The target is the bacterial sensory transduction protein RegX3, with the sequence: MGPPRVLIVEDEPNIVLSLEFLMKKAGLETEVVRDGRAALARLDGEPADVVILDLMLPGVDGFEILRELRSRPGWSQTRVVVLTARGRQNERERGLELGADDYVTKPFSTRELLERVKALLAGGADG

The starting binder is a nanobody, numbered sequentially along its chain like the target: QVQLVESGGGLVQPGGSLRLSCVASGFSISSSDVGFLGWFRQAPGKEREGLSLIDIDDGGDTSYSDSVKGRFTISRDNAKNTVYLQMNSLKPEDTAVYYCVAIRYIRGQDEFYWGQGTQVTVSS

Folding the sequences together gives this model.
């Protein structure tokens, strides 16, 4: 019943600030986690509607976070967008195999990422 | 060619005030490709943290981090191509290098433009 919740797993301050600001203005609730261990611990809490997951987090392999997220029944309806700085096909293919719903290469437009998030939220209505 | 230059930093006592300025050149801060203008800071041994943004596309709406809300005010003067940060009730914890940022939407991408920084030191 509340606004859709977006979990932002990202440690770059400029990206976090712009995403958080823009998404809150769009009526989305945001929560930010800046390191991989905190991200894994957060999976024990209530699921978000969308996760934006930076694969290049310090401390924990971002693919491990995605794998753990998808192993949890409570997160089965959560949509996941992975962010990568590399743009390598291997990483894109691996993210999609592990259950990511979309994949975005840095640098990106924060406003276009917002539109992708909104599309995932709308498309999940059938789900 | 694109440049942001901060000024107004310095040494100030706790409880004091400073006003930082950031002059843009090579682009207009009122240009339609400017999405956000803002301020970040970096204290010794810490990651750079965001303090405030102006959303240019949405009538200049502003946002502040919890650590500075109520004490800092972001503003701009389009005619002078300048962004300001008014800092009041300064604390020793505010000691940092302060950076101006412009986030421009160019060719479908957000591009971040940073100033060189200005030092603010709060000590008695």
């Amino acid at each position: 019943m509340g606004p859709p919740r977006v979990l932002i797993v990202e440690d770059e301050p400029n990206i976090v600030l712009s995403l958080e600001f823009l998404m809150k203005k769009a009526g989305l609730e945001t929560e930010v986690v800046r390191d991989g261990r905190a991200a894994l611990a957060r999976l024990d809490g209530e699921p978000a509607d969308v996760v934006i997951l930076d694969l290049m987090l310090p401390g924990v392999d971002g693919f491990e976070i995605l794998r753990e997220l998808r192993s949890r029944p409570g997160w089965s309806q959560t949509r996941v967008v992975v962010l990568t700085a590399r743009g390598r096909q291997n990483e894109r293919e691996r993210g999609l195999e592990l259950g990511a719903d979309d994949y975005v290469t840095k640098p990106f437009s924060t406003r276009e990422l917002l539109e992708r998030v909104k599309a995932l939220l709308a498309g999940g209505a059938d789900g | 060619q694109v440049q942001l230059v901060e000024s107004g930093g310095g040494l100030v006592q706790p409880g004091g005030s400073l006003r930082l300025s950031c002059v843009a050149s090579g682009f207009s801060i009122s240009s339609s490709d400017v999405g956000f203008l803002g301020w970040f800071r970096q204290a010794p041994g810490k990651e750079r943290e965001g303090l405030s943004l102006i959303d240019i596309d949405d009538g200049g709406d502003t946002s502040y981090s919890d650590s500075v809300k109520g004490r800092f005010t972001i503003s701009r003067d389009n005619a002078k191509n300048t962004v300001y940060l008014q800092m009041n009730s300064l604390k020793p914890e505010d000691t940092a290098v302060y950076y101006c940022v412009a986030i421009r939407y160019i060719r479908g991408q957000d591009e971040f433009y940073w100033g060189q920084g200005t030092q603010v030191t709060v000590s008695s």

All structures and changes in binding described here are computational predictions, not experimental observations.

The first variant carries the replacement Asp110His in the binder's CDR3 and ranks worse than the starting design, which remains the incumbent. Asp110 lies against target Ser109 and Thr110, hydrogen bonding to both the backbone and the side chain of the threonine. With histidine, the binder cannot be placed reliably, which suggests that a compact hydrogen-bond acceptor suits this site better than a ring.

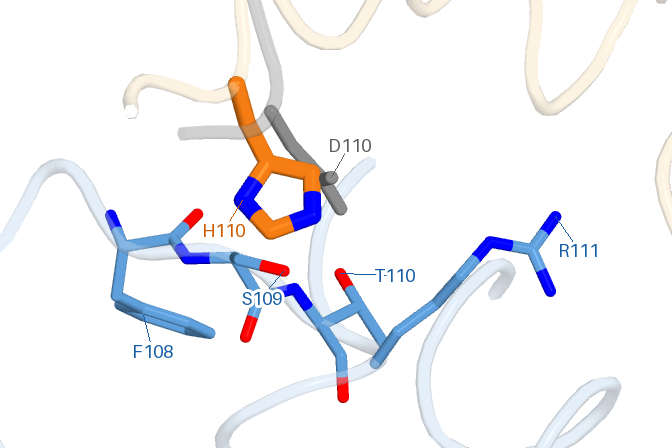
Asp110His is overlaid on the earlier pose near target Ser109 and Thr110, with the old side chain gray, the new one orange and target residues blue. Only one of the repeated predictions is pictured each time, with dashes for its possible hydrogen bonds; a bond that most other predictions lack is treated as absent in the text.

Combining Leu53Lys in CDR2 with Asp110Asn also ranks worse. Leu53 originally rests on target Phe21, whereas the variant has no dependable binding geometry. Either a charge beside that aromatic ring or the loss of the binder's carboxylate at position 110 could be responsible.

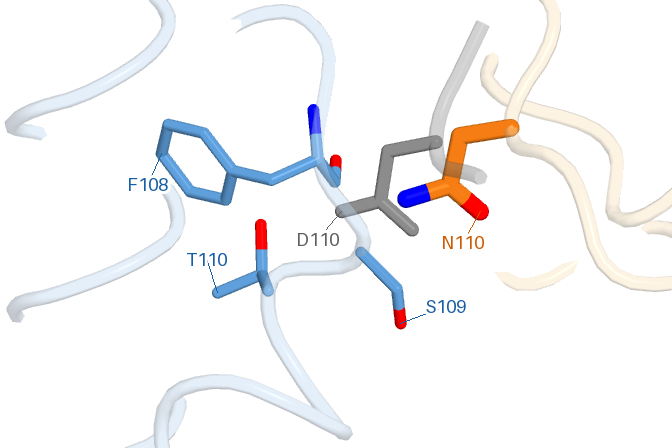
Asp110Asn is overlaid on the earlier pose beside target Phe108, Ser109 and Thr110.

With Gly35Gln in CDR1, the design ranks about the same, and the incumbent stays. Glycine and glutamine both only graze target Arg111, so the added side chain finds no substantial partner.

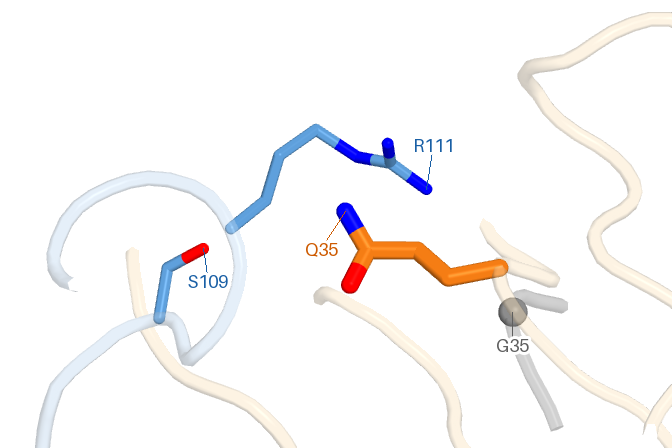
Gly35Gln is shown with target Ser109 and Arg111.

Ile103Tyr in CDR3 leaves the ranking essentially unchanged and is not kept. Isoleucine brushes target Ser18, while tyrosine reaches toward target Ser109, Thr110 and Arg111 without settling against them.

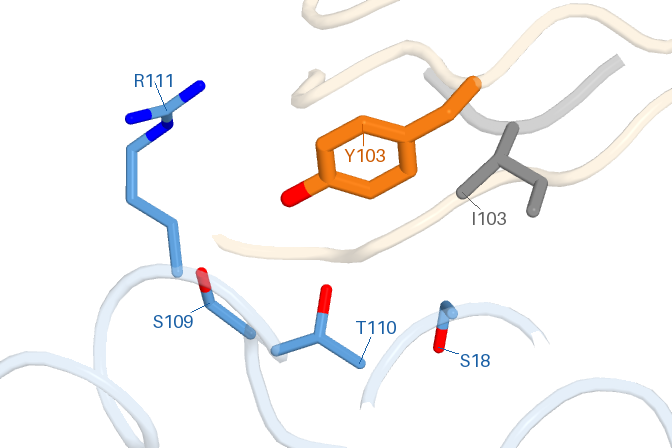
Ile103Tyr appears among target Ser18, Ser109, Thr110 and Arg111.

A variant joining Gln109Lys, Asp110Glu and Phe112Leu in CDR3 ranks worse. In the incumbent, Gln109 meets target Pro107 and Phe112 meets target Asn14, flanking the Asp110 hydrogen bonds; the variant's placement is uncertain. Glutamate preserves the charge but may be too long for those bonds, although its effect cannot be separated from the other two.

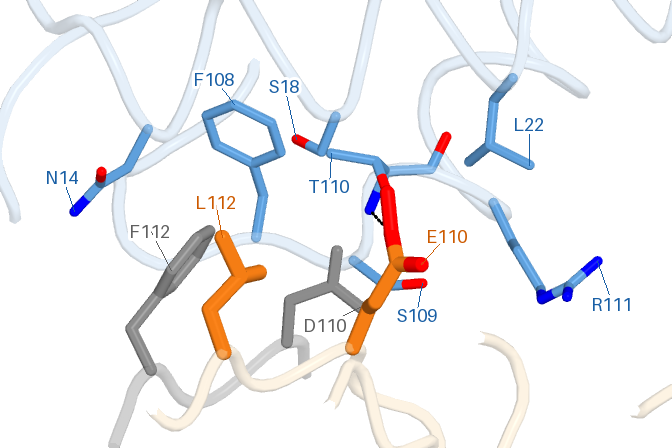
Asp110Glu and Phe112Leu are drawn with target residues including Asn14, Ser18, Ser109 and Thr110.

Together, Gly35Tyr and Phe36Ile rank about level with the starting design, which is retained. Tyr35 packs against target Arg111, which glycine hardly reached, while Ile36 loses the marginal contact of Phe36 with that arginine and finds no stable substitute. The extra packing brings no evident net benefit.

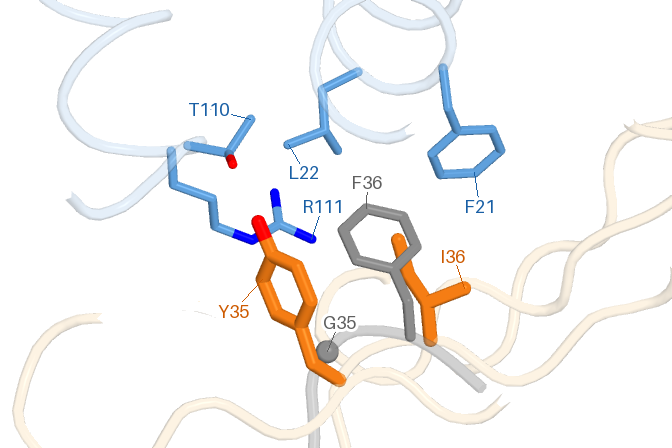
Gly35Tyr and Phe36Ile are shown with target Phe21, Leu22, Thr110 and Arg111.

The CDR2 pair Leu53Met and Asp57Leu ranks better and becomes the incumbent. Methionine maintains the contact with target Phe21, and Leu57 exchanges a salt bridge to target Arg111 for packing against it. Arginine offers a hydrocarbon stem as well as a charge, so nonpolar contact may be more useful here than a second acid alongside binder Asp55. Neither replacement is tested alone.

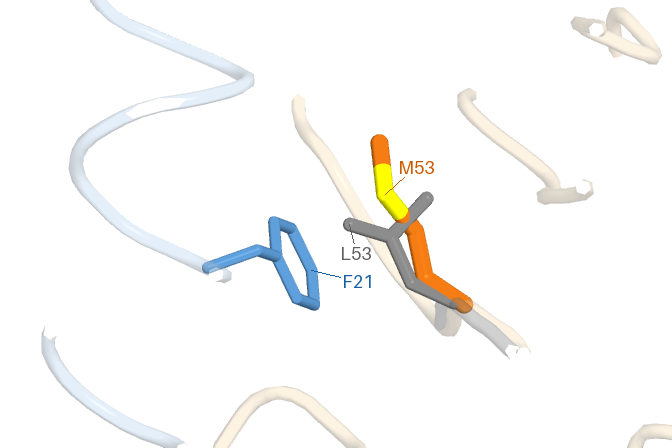
Leu53Met is shown at target Phe21, with the old binder superimposed on the new pose.

On this background, Gln109Trp ranks better and is carried forward. Glutamine contacts target Pro107, whereas tryptophan covers both Pro107 and Phe108. The broad indole ring probably complements these nonpolar loop residues better than a flexible amide does.

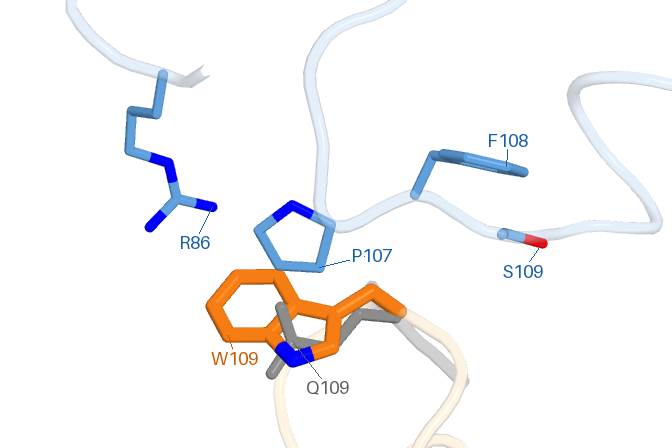
Gln109Trp appears with target Arg86, Pro107, Phe108 and Ser109.

Adding Phe36Ile, Asp61Phe and Phe112Tyr gives a variant that ranks better, and all three are kept. Phe36, which in the incumbent lies against target Leu22 and Arg111, gives way to an isoleucine on target Phe21 and Leu22. Phe61 retains the aspartate's contact with target Lys25 and adds Phe21. Tyr112 hydrogen bonds to target Ser18 and the Asn14 backbone, where phenylalanine only packed. Binder Asp55 and Asp58 also gain packing on target Phe21 and Lys25, respectively. Fuller coverage of Phe21 is a plausible explanation, but the credit belongs to the set.

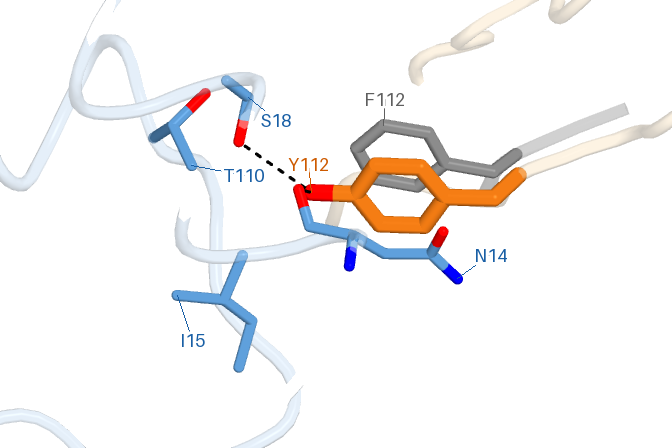
Phe112Tyr is shown with target Asn14, Ile15, Ser18 and Thr110.

The reversion Met53Leu, paired with Val101Leu in CDR3, ranks better and supplies the next incumbent. Leu53 stays on target Phe21 but gives up a contact that methionine had acquired with target Leu17. Leu101 now reaches Leu17, whereas valine had no consistent partner, so the two leucines may divide this hydrophobic surface more effectively. Meanwhile, binder Tyr105 moves from target Ser109 to pack and hydrogen bond with Arg111, and Tyr112 loses its bond to target Ser18.

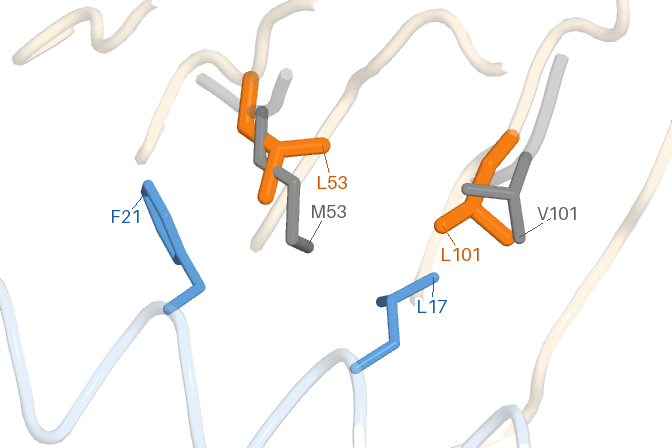
Met53Leu and Val101Leu are drawn beside target Leu17 and Phe21.

Phe61Met with Gly108Val ranks far worse. Phe61, by now resting only on target Lys25, is replaced by a methionine with no persistent contact. Binder position 108 skims target Phe108 and Ser109 both before and after, and Tyr112 regains its bond to target Ser18. The lost ring may matter, or valine may strain a loop that needs glycine's flexibility.

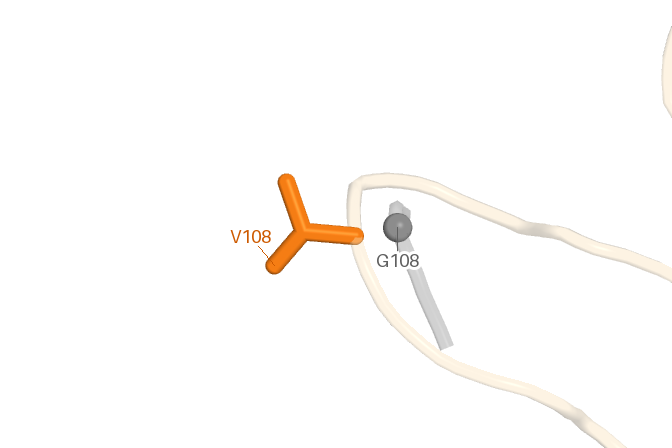
Gly108Val is shown with no target residue near enough to be drawn.

When Asp55Ile, Asp58Ala and Tyr105Asp are introduced together, the design ranks far worse. In the incumbent, Asp55 forms salt bridges with target Lys25 and Arg111, Asp58 pairs with the same lysine, and Tyr105 hydrogen bonds to the arginine. The variant yields no trustworthy complex, plausibly because both basic residues lose their partners at once.

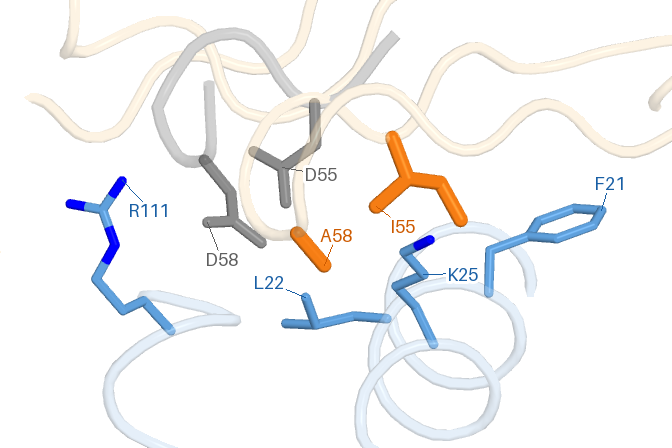
Asp55Ile and Asp58Ala appear with target Phe21, Leu22, Lys25 and Arg111.

Tyr112Phe alone ranks on a par with the incumbent, so tyrosine stays. Phenylalanine still packs against target Asn14 and Ser18 but lacks the backbone hydrogen bond, suggesting that the hydroxyl is dispensable. Binder Tyr105 also leaves target Arg111 to contact target Ser109 and hydrogen bond with target Glu112, which could offer some compensation.

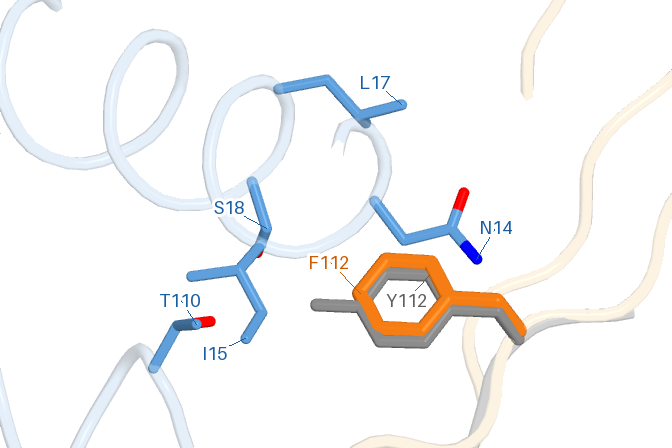
Tyr112Phe is shown among target Asn14, Ile15, Leu17, Ser18 and Thr110.

The variant bearing Asp55Tyr and Ile103Asp ranks far worse. It removes the acid that bridges target Lys25 and Arg111, and puts a charge where isoleucine lightly touched target Leu17 and Ser18. Either change could be costly, and no reliable structure is available to distinguish them.

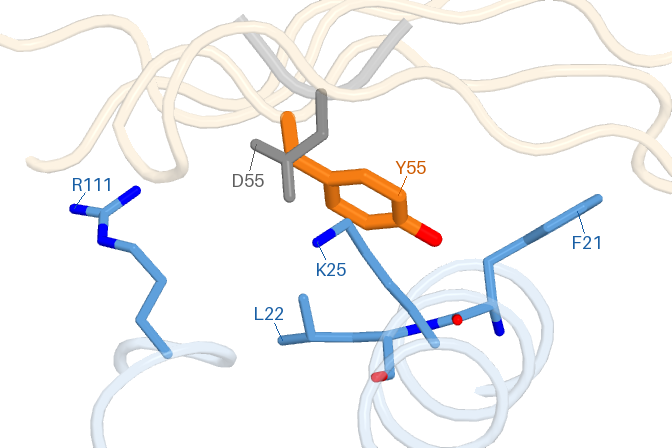
Asp55Tyr is drawn with target Phe21, Leu22, Lys25 and Arg111.

On its own, Leu53Ser ranks far worse. Serine still contacts target Phe21, but a small polar group presumably buries the ring less well than leucine or methionine. Elsewhere, hydrogen bonds from the binder's Gly35 backbone to target Arg111 and from Tyr112 to target Asn14 disappear, as does Asp55 packing on target Lys25. New contacts of binder Phe40 with target Pro13 and binder Phe61 with target Phe21 apparently do not compensate.

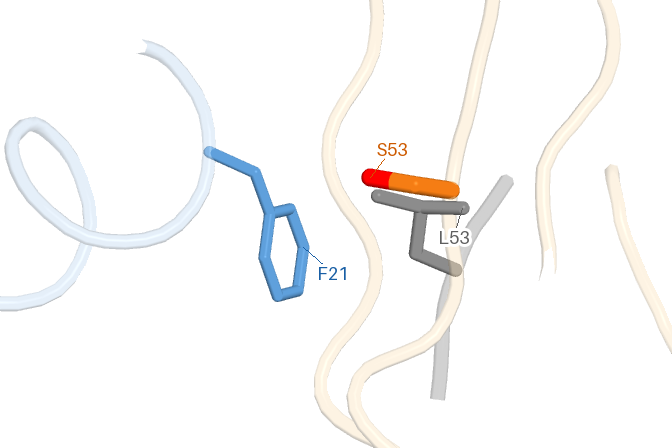
Leu53Ser is shown beside target Phe21.

Leu57Ala, Trp109Gln and Tyr112Phe in combination rank worse. Alanine scarcely reaches target Arg111, against which leucine packed, and binder Tyr105 shifts from that arginine to target Ser109. Gln109 still contacts target Pro107 and Phe108, though with a smaller side chain, while Phe112 keeps its packing without the bond to target Asn14. Given the earlier single replacements, losing tryptophan probably contributes, and shortening Leu57 may add to the cost.

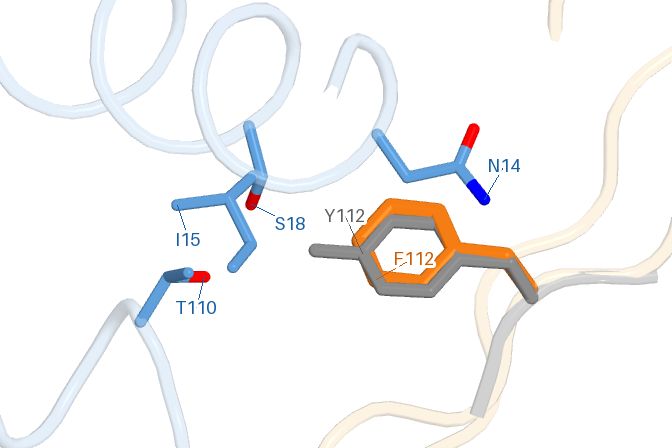
Tyr112Phe appears with target Asn14, Ile15, Ser18 and Thr110.

With Phe61Tyr in CDR2, the variant ranks better and becomes the incumbent. Tyrosine lies against both target Phe21 and Lys25, where phenylalanine met only the lysine. No new hydrogen bond is apparent, so the gain may come from better seating of the ring.

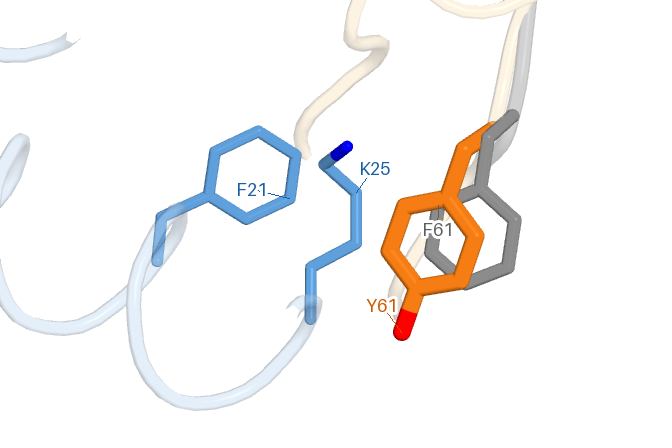
Phe61Tyr is shown with target Phe21 and Lys25.

This design is the best overall and ranks far better than the start, with a confidently predicted interface. It carries Phe36Ile, Asp57Leu, Asp61Tyr, Val101Leu, Gln109Trp and Phe112Tyr, giving the sequence: QVQLVESGGGLVQPGGSLRLSCVASGFSISSSDVGILGWFRQAPGKEREGLSLIDILDGGYTSYSDSVKGRFTISRDNAKNTVYLQMNSLKPEDTAVYYCLAIRYIRGWDEYYWGQGTQVTVSS

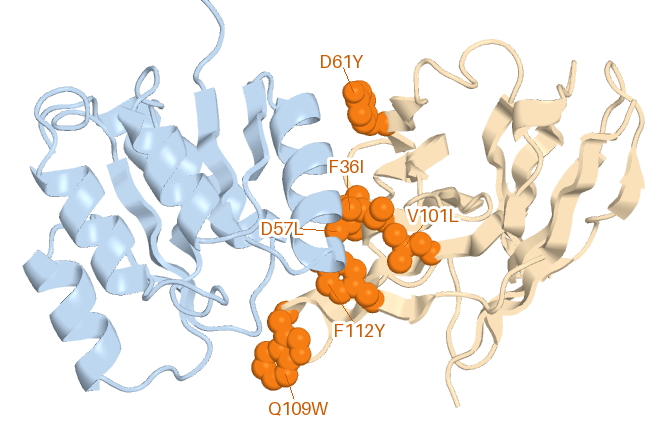
The whole final complex has the target in pale blue, the binder in pale orange and side chains that differ from the start as orange spheres.

The predictions favor a binder that covers the helical patch of target Leu17, Phe21 and Leu22 with substantial nonpolar side chains, here Ile36, Phe40, Leu53 and Leu101, together with an aromatic residue at position 61, preferably tyrosine. Beside this patch, they favor the acids Asp55 and Asp58 opposite target Lys25, with Asp55, Leu57 and Tyr105 surrounding target Arg111. In CDR3, the preferred arrangement is tryptophan at 109 over target Pro107 and Phe108, aspartate at 110 bonding to target Thr110, and either tyrosine or phenylalanine at 112 against target Asn14 and Ser18.

The clearest choices to avoid are serine at binder position 53 and histidine at 110. Removing the acids at 55 and 58, placing a charge at 53 or 103, otherwise replacing Asp110, and pairing Met61 with Val108 are also disfavored, though only on the evidence of combined replacements. The larger side chains tried at binder positions 35 and 103 offer no predicted gain in binding.